A binder to this site on a protein adenylyltransferase faces a mixed chemical problem. The surface is mostly helical, with acidic and basic side chains lying close to each other and to nonpolar patches. Covering those patches also takes water away from nearby charges, and a residue that attracts one charge may repel its neighbor.

Target sequence: MRDKYGVSQDNYCYPNSDVLKNKLNILDDATLEDAELAFTAVRYTEYSSAISSINSFNLAHLKTLHQQLFQDVFEWAGKIRTVDISKGLTRFCTCQRIEQEATKQFSRLPLLIKINSTEELITVIADIFCELNIIHPFREGNGRTQRFFFEELFFFLGLNVEWPDITKDKWVEANIQGYNGDLKPFVQILTDATS

Starting nanobody (VHH) sequence: EVQLVESGGGLVQPGGSLRLSCAASGFSFGFFYMSWVRQAPGKGLEWVSYISLGEETTNYADSVKGRFTISRDNSKNTLYLQMNSLRAEDTASYYCARERSFQYSFGVWGQGTLVTVSS

Co-folded model of the target and the binder:
């Protein structure tokens, strides 16, 4: 069962339901989650990167990847959320600030080509990753889309990514610790994932 | 280890000026947006200003616009806040921090330097 977001107002769900409105007319959350995994896996394999410049890694591209992955499932695929969301004790960026805050983080990416040390590169990327996780631009699918974005970014920079088989809880904890100033756990995850 | 150490605070008369400094170490300073945050006695944190990697973009809280100037010297790993036309309401502990997307709770910040504006 997927983690549920807490929201302040939400017309993304079916009436009187926690199930997200979807193109498949699925009314059961476990069934919807299975469909999401199946459809996004296909769309992931169909994607071919056409990026030729570091400057193309921006919010518009993140939205393109979300649309690529979720186009069969959600009408709002590729669109920034219009409600505020939280998960557990974590409040994500207010929807009115998403574009401003994401722009700040993406403006850091072009400077990555100036980094000579792989260790320094991974550390800076880890910080940006944790920031984008707190921004959380979409109503759902943020984790997969963000991993997809950074997988493509690493490849552009000359590194391959194999995401580790770790628990969701370990992944989430490392990202939260990184945002709060202790990047070491997440830097280790990225170091182990890249070659 | 990551460290931010503020200095330059003190007692100043209304209308006066101070320049705060923040010495950074233990991280790649030039790749991070930086900010100043303040906390008046008995109050919550108030964001003051942020600055981009190469000073291309600066932004200020309305309460300080036109009076405060944020700057940085990446060759010295140092962040600055020039505070002019100081007012009693500027009295606070001032903290240097790595800028975070919107939350007042900064993950990496210094121990602060006290600015007191009093006649």
């Amino acid at each position: 069962m997927r983690d549920k977001y807490g929201v302040s107002q939400d017309n993304y769900c079916y009436p009187n339901s926690d199930v997200l409105k979807n193109k498949l007319n699925i009314l059961d959350d476990a069934t919807l989650e299975d469909a999401e995994l199946a459809f996004t896996a296909v769309r992931y394999t169909e994607y071919s990167s056409a990026i030729s410049s570091i400057n193309s890694f921006n919010l518009a591209h993140l939205k393109t990847l979300h649309q690529q992955l979720f186009q069969d499932v959600f009408e709002w695929a590729g669109k920034i959320r219009t409600v505020d969301i939280s998960k557990g004790l974590t409040r994500f960026c207010t929807c009115q600030r998403i574009e401003q805050e994401a722009t700040k983080q993406f403006s850091r990416l072009p400077l990555l080509i100036k980094i000579n040390s792989t260790e320094e590169l991974i550390t800076v990327i880890a910080d940006i990753f944790c920031e984008l996780n707190i921004i959380h631009p979409f109503r759902e699918g943020n984790g997969r889309t963000q991993r997809f974005f950074f997988e493509e970014l690493f490849f552009f920079l000359g590194l391959n990514v194999e995401w580790p088989d770790i628990t969701k809880d370990k992944w989430v904890e490392a990202n939260i610790q990184g945002y709060n100033g202790d990047l070491k756990p997440f830097v280790q995850i990225l170091t182990d994932a890249t070659s | 280890e990551v460290q931010l150490v503020e200095s330059g605070g003190g007692l100043v008369q209304p209308g006066g000026s101070l320049r705060l400094s923040c010495a950074a170490s233990g991280f790649s300073f030039g790749f991070f947006y930086m900010s100043w945050v303040r906390q008046a006695p008995g109050k919550g944190l108030e964001w003051v200003s942020y600055i981009s990697l190469g000073e291309e973009t600066t932004n200020y809280a309305d309460s300080v616009k036109g009076r405060f100037t944020i700057s940085r010297d990446n060759s010295k790993n140092t962040l600055y806040l020039q505070m002019n036309s100081l007012r009693a309401e500027d009295t606070a502990s001032y903290y240097c921090a790595r800028e975070r997307s919107f939350q007042y709770s900064f993950g990496v910040w210094g121990q602060g330097t006290l600015v007191t504006v009093s006649s």

All structures and binding effects described here are inferred by computation, not observed. Numbering runs sequentially along each chain rather than by an antibody scheme, and residues belong to the binder unless assigned to the target. Each variant is made from the incumbent, the best design so far, and compared with it.

## Variant 1: Phe32→Tyr

In CDR1, Phe32 rests against target Asp127. With tyrosine here, the variant outperforms the starting design in silico and becomes the incumbent. Tyr32 keeps that contact and also reaches target Arg108. A ring with a polar tip probably suits these charged neighbors better than a purely nonpolar one.

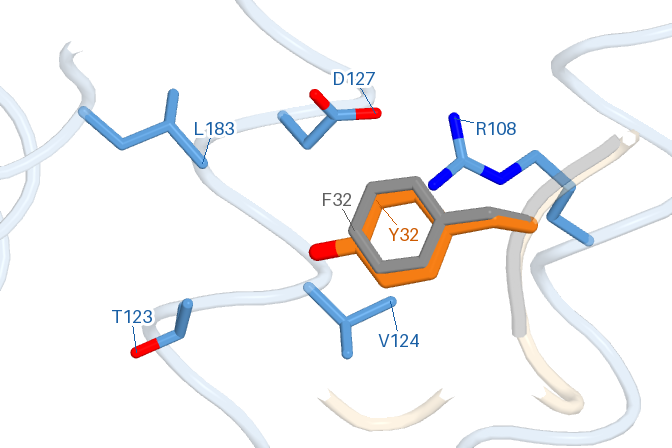
Phe32→Tyr is shown near target Arg108 and Asp127, with the old side chain gray, the new one orange and target residues blue. Dashes in these pictures mark polar contacts in a single prediction; the text follows the consensus of the predictions, so the two can differ.

## Variant 2: Gln103→Leu and Gly107→Asn

Both mutations fall in CDR3, where Gln103 has no lasting target contact and Gly107 grazes target Tyr179, Asn180 and Gly181. The pair underperforms by a wide margin in silico and is discarded. No reliable binding mode emerges. Asparagine may crowd a space that glycine fits, but the two effects cannot be separated.

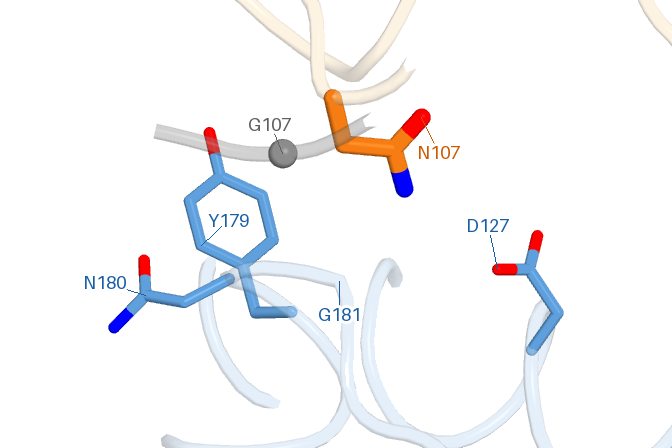
Gly107→Asn appears beside target Tyr179, Asn180 and Gly181.

## Variant 3: Phe102→Leu

The ring of Phe102, in CDR3, lies against target loop residues Phe92 and Cys93. Leucine outperforms it in silico and is carried forward with Tyr32.

Leu102 retains both contacts, adds packing against target Ile134 and Tyr179, and hydrogen-bonds through its backbone to that tyrosine. Ser105 also gains a hydrogen bond to target Tyr179, while Arg100 loses its salt bridge to target Asp127. The smaller, branched side chain may let the loop settle more closely.

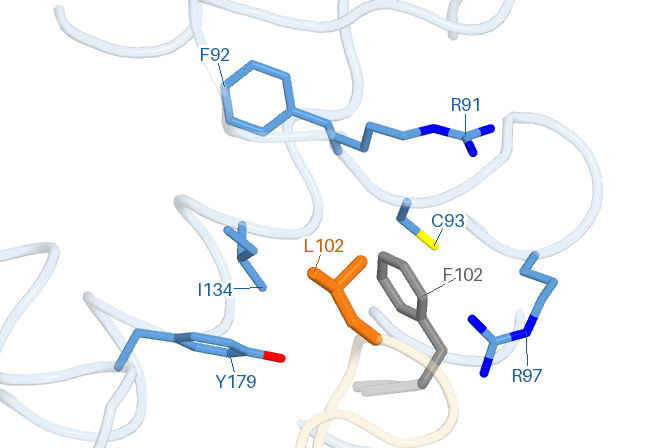
Phe102→Leu is shown among target Phe92, Cys93, Ile134 and Tyr179.

## Variant 4: Glu99→Arg

Glu99 in CDR3 forms a salt bridge with target Lys104 but sits near the like charge of target Glu101. Reversing its charge gives a variant that underperforms in silico, so the incumbent stands.

Arg99 pairs with target Glu101 and lies against target Lys104, but now faces positive charge from both that lysine and target Arg97. This repulsion may outweigh the gains, which include a restored salt bridge from Arg100 to target Asp127.

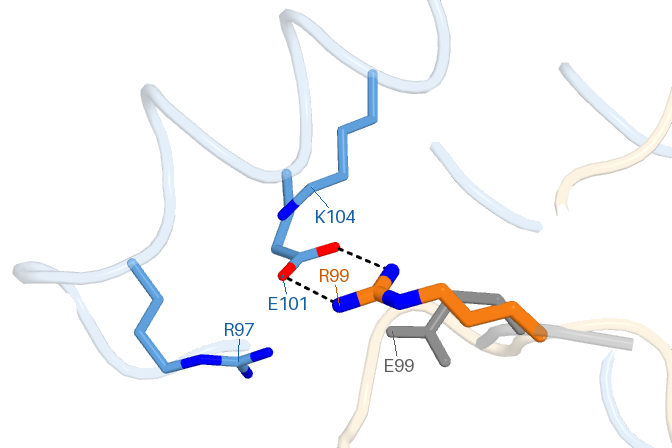
Glu99→Arg is drawn with target Arg97, Glu101 and Lys104.

## Variant 5: Ser101→Arg

Ser101 in CDR3 hydrogen-bonds through its backbone to target Arg97 and Glu131, bonds to the latter through its hydroxyl too, and touches target Ile135. In silico, the arginine variant underperforms heavily and is dropped. It cannot be placed with confidence, plausibly because so long a side chain disrupts a close network of hydrogen bonds.

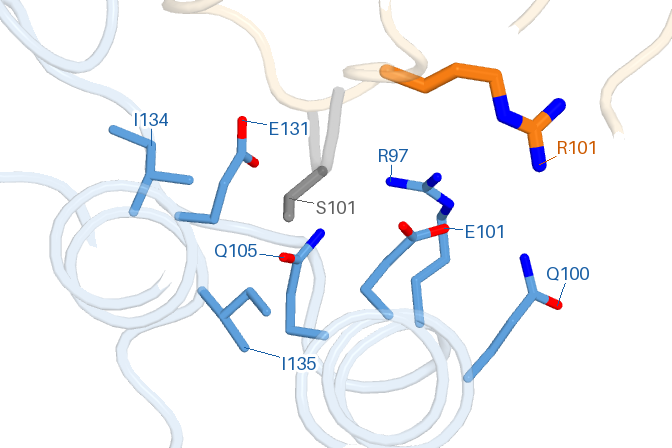
Ser101→Arg is laid onto the incumbent's pose near target Arg97, Glu131 and Ile135.

## Variant 6: Tyr33→Phe

Tyr33 in CDR1 lies along target Lys104 and Arg108 and hydrogen-bonds to target Ser107. Removing its hydroxyl leaves the design roughly level with the incumbent in silico, and tyrosine stays. Phe33 loses the hydrogen bond but preserves the packing, suggesting that the ring does most of the work in this background.

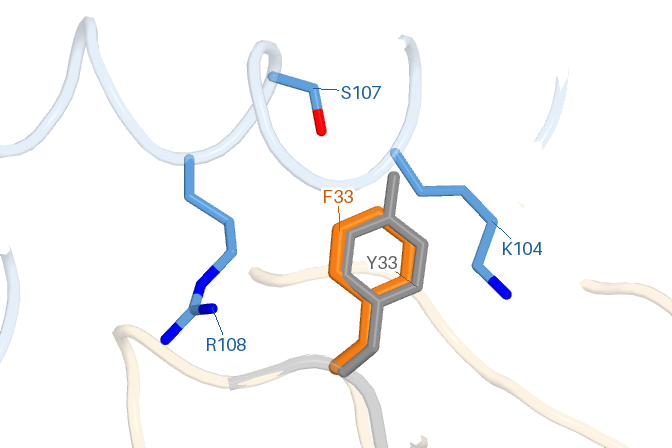
Tyr33→Phe is shown against target Lys104, Ser107 and Arg108.

## Variant 7: Leu53→Lys

Leu53 in CDR2 nestles against target Arg108 and Leu111. Lysine underperforms it severely in silico and is not kept. The complex has no dependable predicted arrangement. A likely difficulty is the placing of a positive charge beside an arginine and a nonpolar leucine.

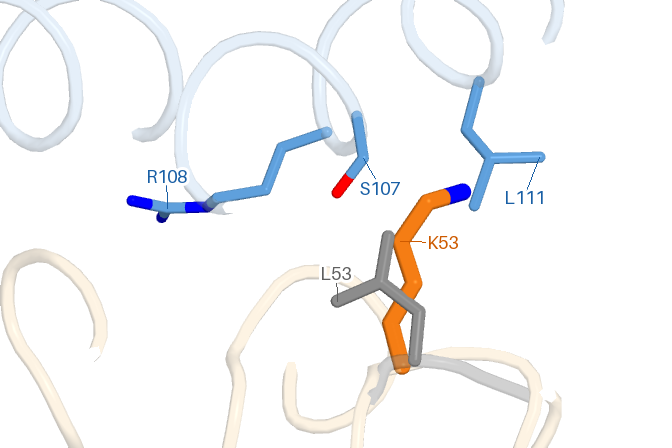
Leu53→Lys is superimposed on the incumbent's pose beside target Ser107, Arg108 and Leu111.

## Variant 8: Leu53→Trp

The same leucine, with its contacts to target Arg108 and Leu111, now becomes a large aromatic residue. This variant also greatly underperforms in silico, leaving Leu53 in place. Trp53 touches target Leu111 and hydrogen-bonds to the backbone of target Ser107, but gives up target Arg108. Together, the two replacements suggest a need for both nonpolar character and moderate size.

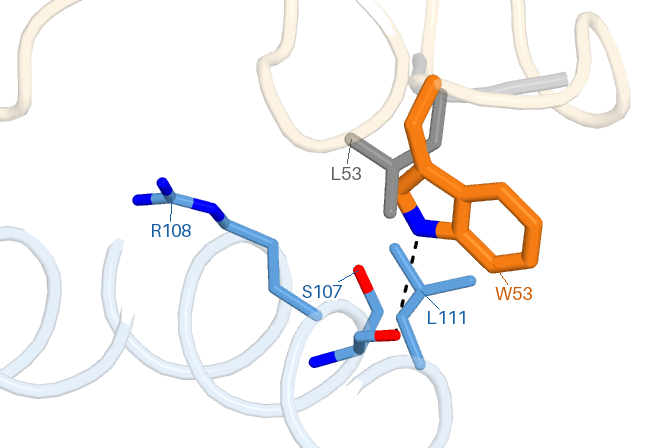
Leu53→Trp appears with target Ser107, Arg108 and Leu111.

## Variant 9: Tyr50→Phe

Tyr50 in CDR2 leans on target Lys104. The phenylalanine variant underperforms in silico and is set aside. Phe50 only brushes the lysine, so the hydroxyl probably supplies useful reach and a polar edge near that charge.

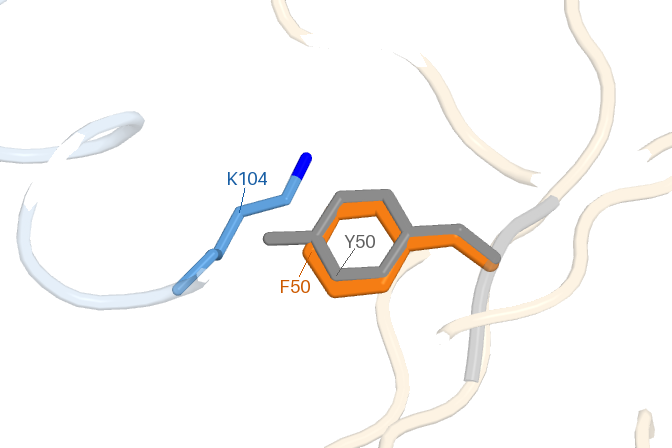
Tyr50→Phe is drawn next to target Lys104.

## Variant 10: Phe31→Leu and Glu99→Arg

Phe31 in CDR1 covers target Leu111, Ile115 and Val124, and its backbone hydrogen-bonds to target Arg108. Glu99 pairs with target Lys104. Mutated together, they yield a design that underperforms badly in silico and is rejected.

Leu31 keeps the same partners, and Arg99 again pairs with target Glu101 amid positive charges. However, the binder shifts, and packing is lost between Ser28 and target Glu120 and between Tyr33 and target Arg108. The setback exceeds that of Arg99 alone, which suggests that leucine fills this patch less well than phenylalanine.

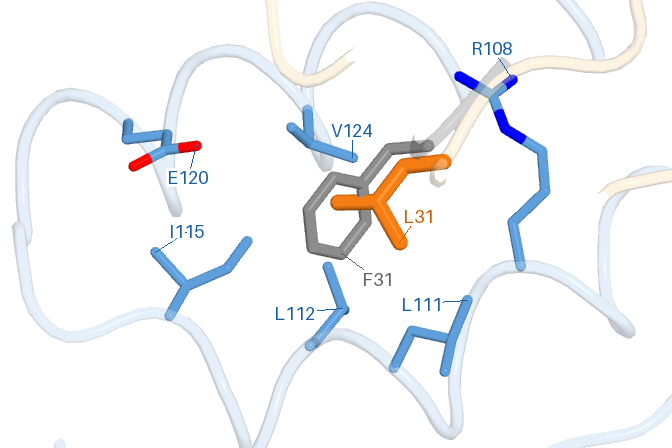
Phe31→Leu is shown near target Arg108, Leu111, Ile115 and Val124.

## Variant 11: Tyr33→Phe and Glu99→Arg

This combination removes the hydroxyl that bonds to target Ser107 and the carboxylate that pairs with target Lys104. In silico it underperforms by far, and neither mutation is adopted. With no trustworthy pose, contacts cannot explain the result. The hydroxyl, dispensable alone, may matter more once the nearby charges are disturbed.

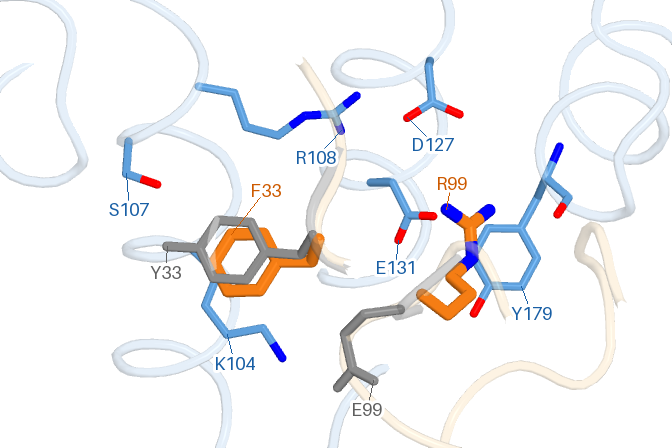
Tyr33→Phe and Glu99→Arg are laid onto the incumbent's pose, with target Lys104, Ser107 and Arg108 among the residues drawn.

## Variant 12: Tyr33→Asn

A small amide replaces the ring that rests on target Lys104 and Arg108. The variant sharply underperforms the incumbent in silico and goes no further. Its placement is uncertain, but the contrast with phenylalanine alone supports the idea that position 33 needs a broad surface against those long side chains.

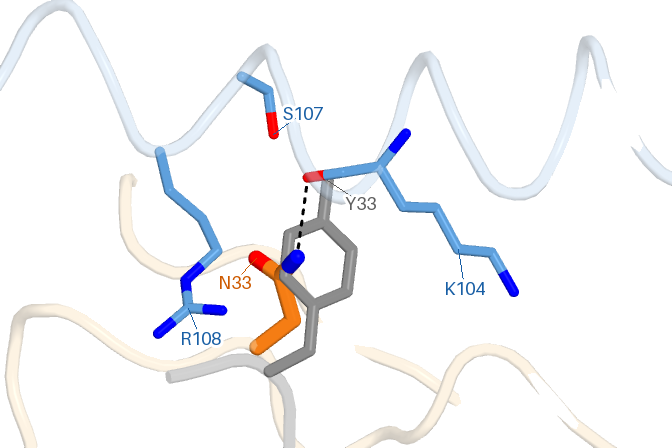
Tyr33→Asn appears beside target Lys104, Ser107 and Arg108.

## Variant 13: Tyr33→Phe and Gly54→Asp

Loss of the hydroxyl that reaches target Ser107 is combined with a new charge at Gly54, a CDR2 residue without persistent target contacts. The result about matches the incumbent in silico and does not replace it. Phe33 still lies along target Lys104 and Arg108, while Asp54 finds no stable partner, which may explain its apparent neutrality.

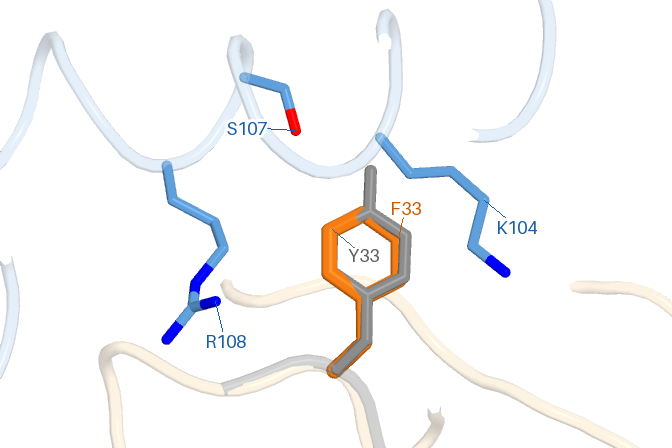
Tyr33→Phe is drawn with target Lys104, Ser107 and Arg108.

## Variant 14: Phe31→Gly

This mutation deletes the side chain covering target Leu111, Ile115 and Val124. Glycine underperforms drastically in silico, so Phe31 remains. The backbone hydrogen bond to target Arg108 survives, but the nonpolar packing disappears and the binder moves, separating Ser28 from target Glu120 and Tyr33 from target Arg108. The ring appears to anchor its whole loop.

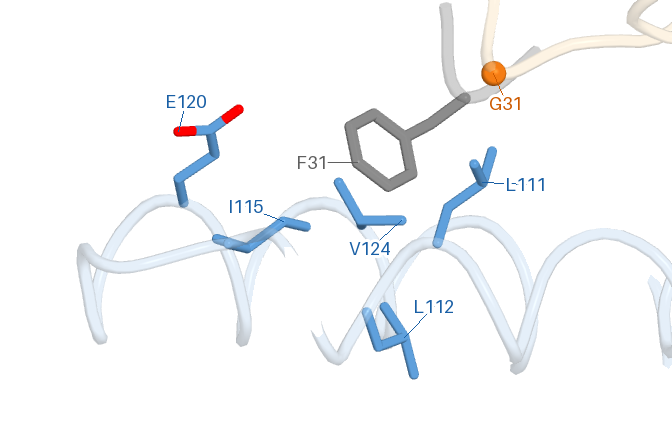
Phe31→Gly is shown by target Leu111, Ile115 and Val124.

## Variant 15: Ser28→Leu and Glu99→Arg

Ser28 in CDR1 touches and hydrogen-bonds to target Glu120, while Glu99 pairs with target Lys104. The double mutant outperforms the incumbent in silico, and both mutations are kept.

Leu28 gives up the hydrogen bond but packs against target Ile115 as well as Glu120, probably extending the nonpolar contact around Phe31. Arg99 pairs with target Glu101, still near target Arg97 and Lys104, and Arg100 regains its bridge to target Asp127. Since Arg99 alone underperforms, Leu28 seems to make the difference, although it is untested without Arg99.

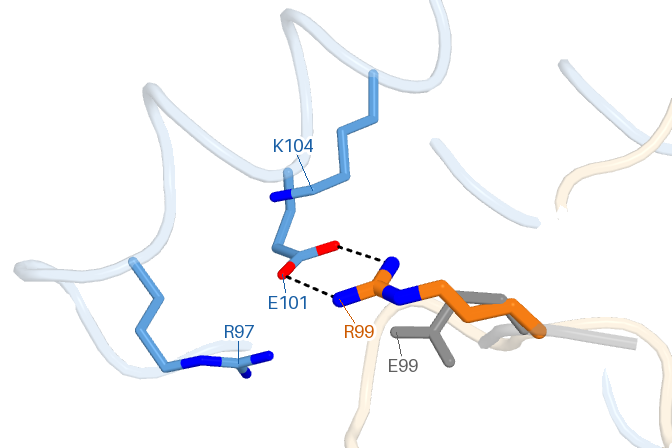
Glu99→Arg appears among target Arg97, Glu101 and Lys104.

## The resulting design

Variant 15 is the best overall. It carries Ser28→Leu, Phe32→Tyr, Glu99→Arg and Phe102→Leu, far outperforms the starting design in silico, and has a confidently predicted interface.

Final sequence: EVQLVESGGGLVQPGGSLRLSCAASGFLFGFYYMSWVRQAPGKGLEWVSYISLGEETTNYADSVKGRFTISRDNSKNTLYLQMNSLRAEDTASYYCARRRSLQYSFGVWGQGTLVTVSS

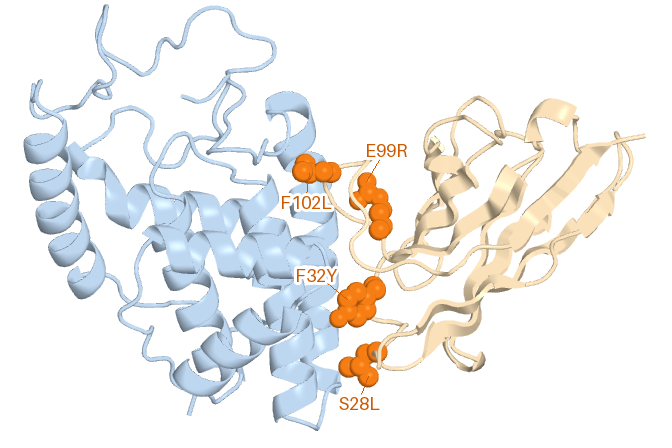
The whole final complex is shown with the target pale blue, the binder pale orange and the side chains that differ from the start as orange spheres.

## What this target wants

The predictions favor well-fitted nonpolar side chains in two regions. Around target Leu111, Ile115 and Val124, they prefer phenylalanine at 31 and leucine at 53, plus leucine at 28, at least alongside Arg99. Near target Cys93, Ile134 and Tyr179, they prefer leucine to phenylalanine at 102.

On the charged surface, the modelled interface favors tyrosines at 32 and 50 and an aromatic ring at 33. A small Ser101 supplies hydrogen bonds, and Arg100, which is never varied, bridges target Asp127 and Glu131. Position 99 meets both attraction and repulsion with either charge, so arginine there is no predicted benefit by itself.

The changes to avoid, by these predictions, are shrinking Phe31, removing the ring at 33 or the hydroxyl at 50, placing lysine or tryptophan at 53 or arginine at 101, and combining Leu103 with Asn107 or Phe33 with Arg99.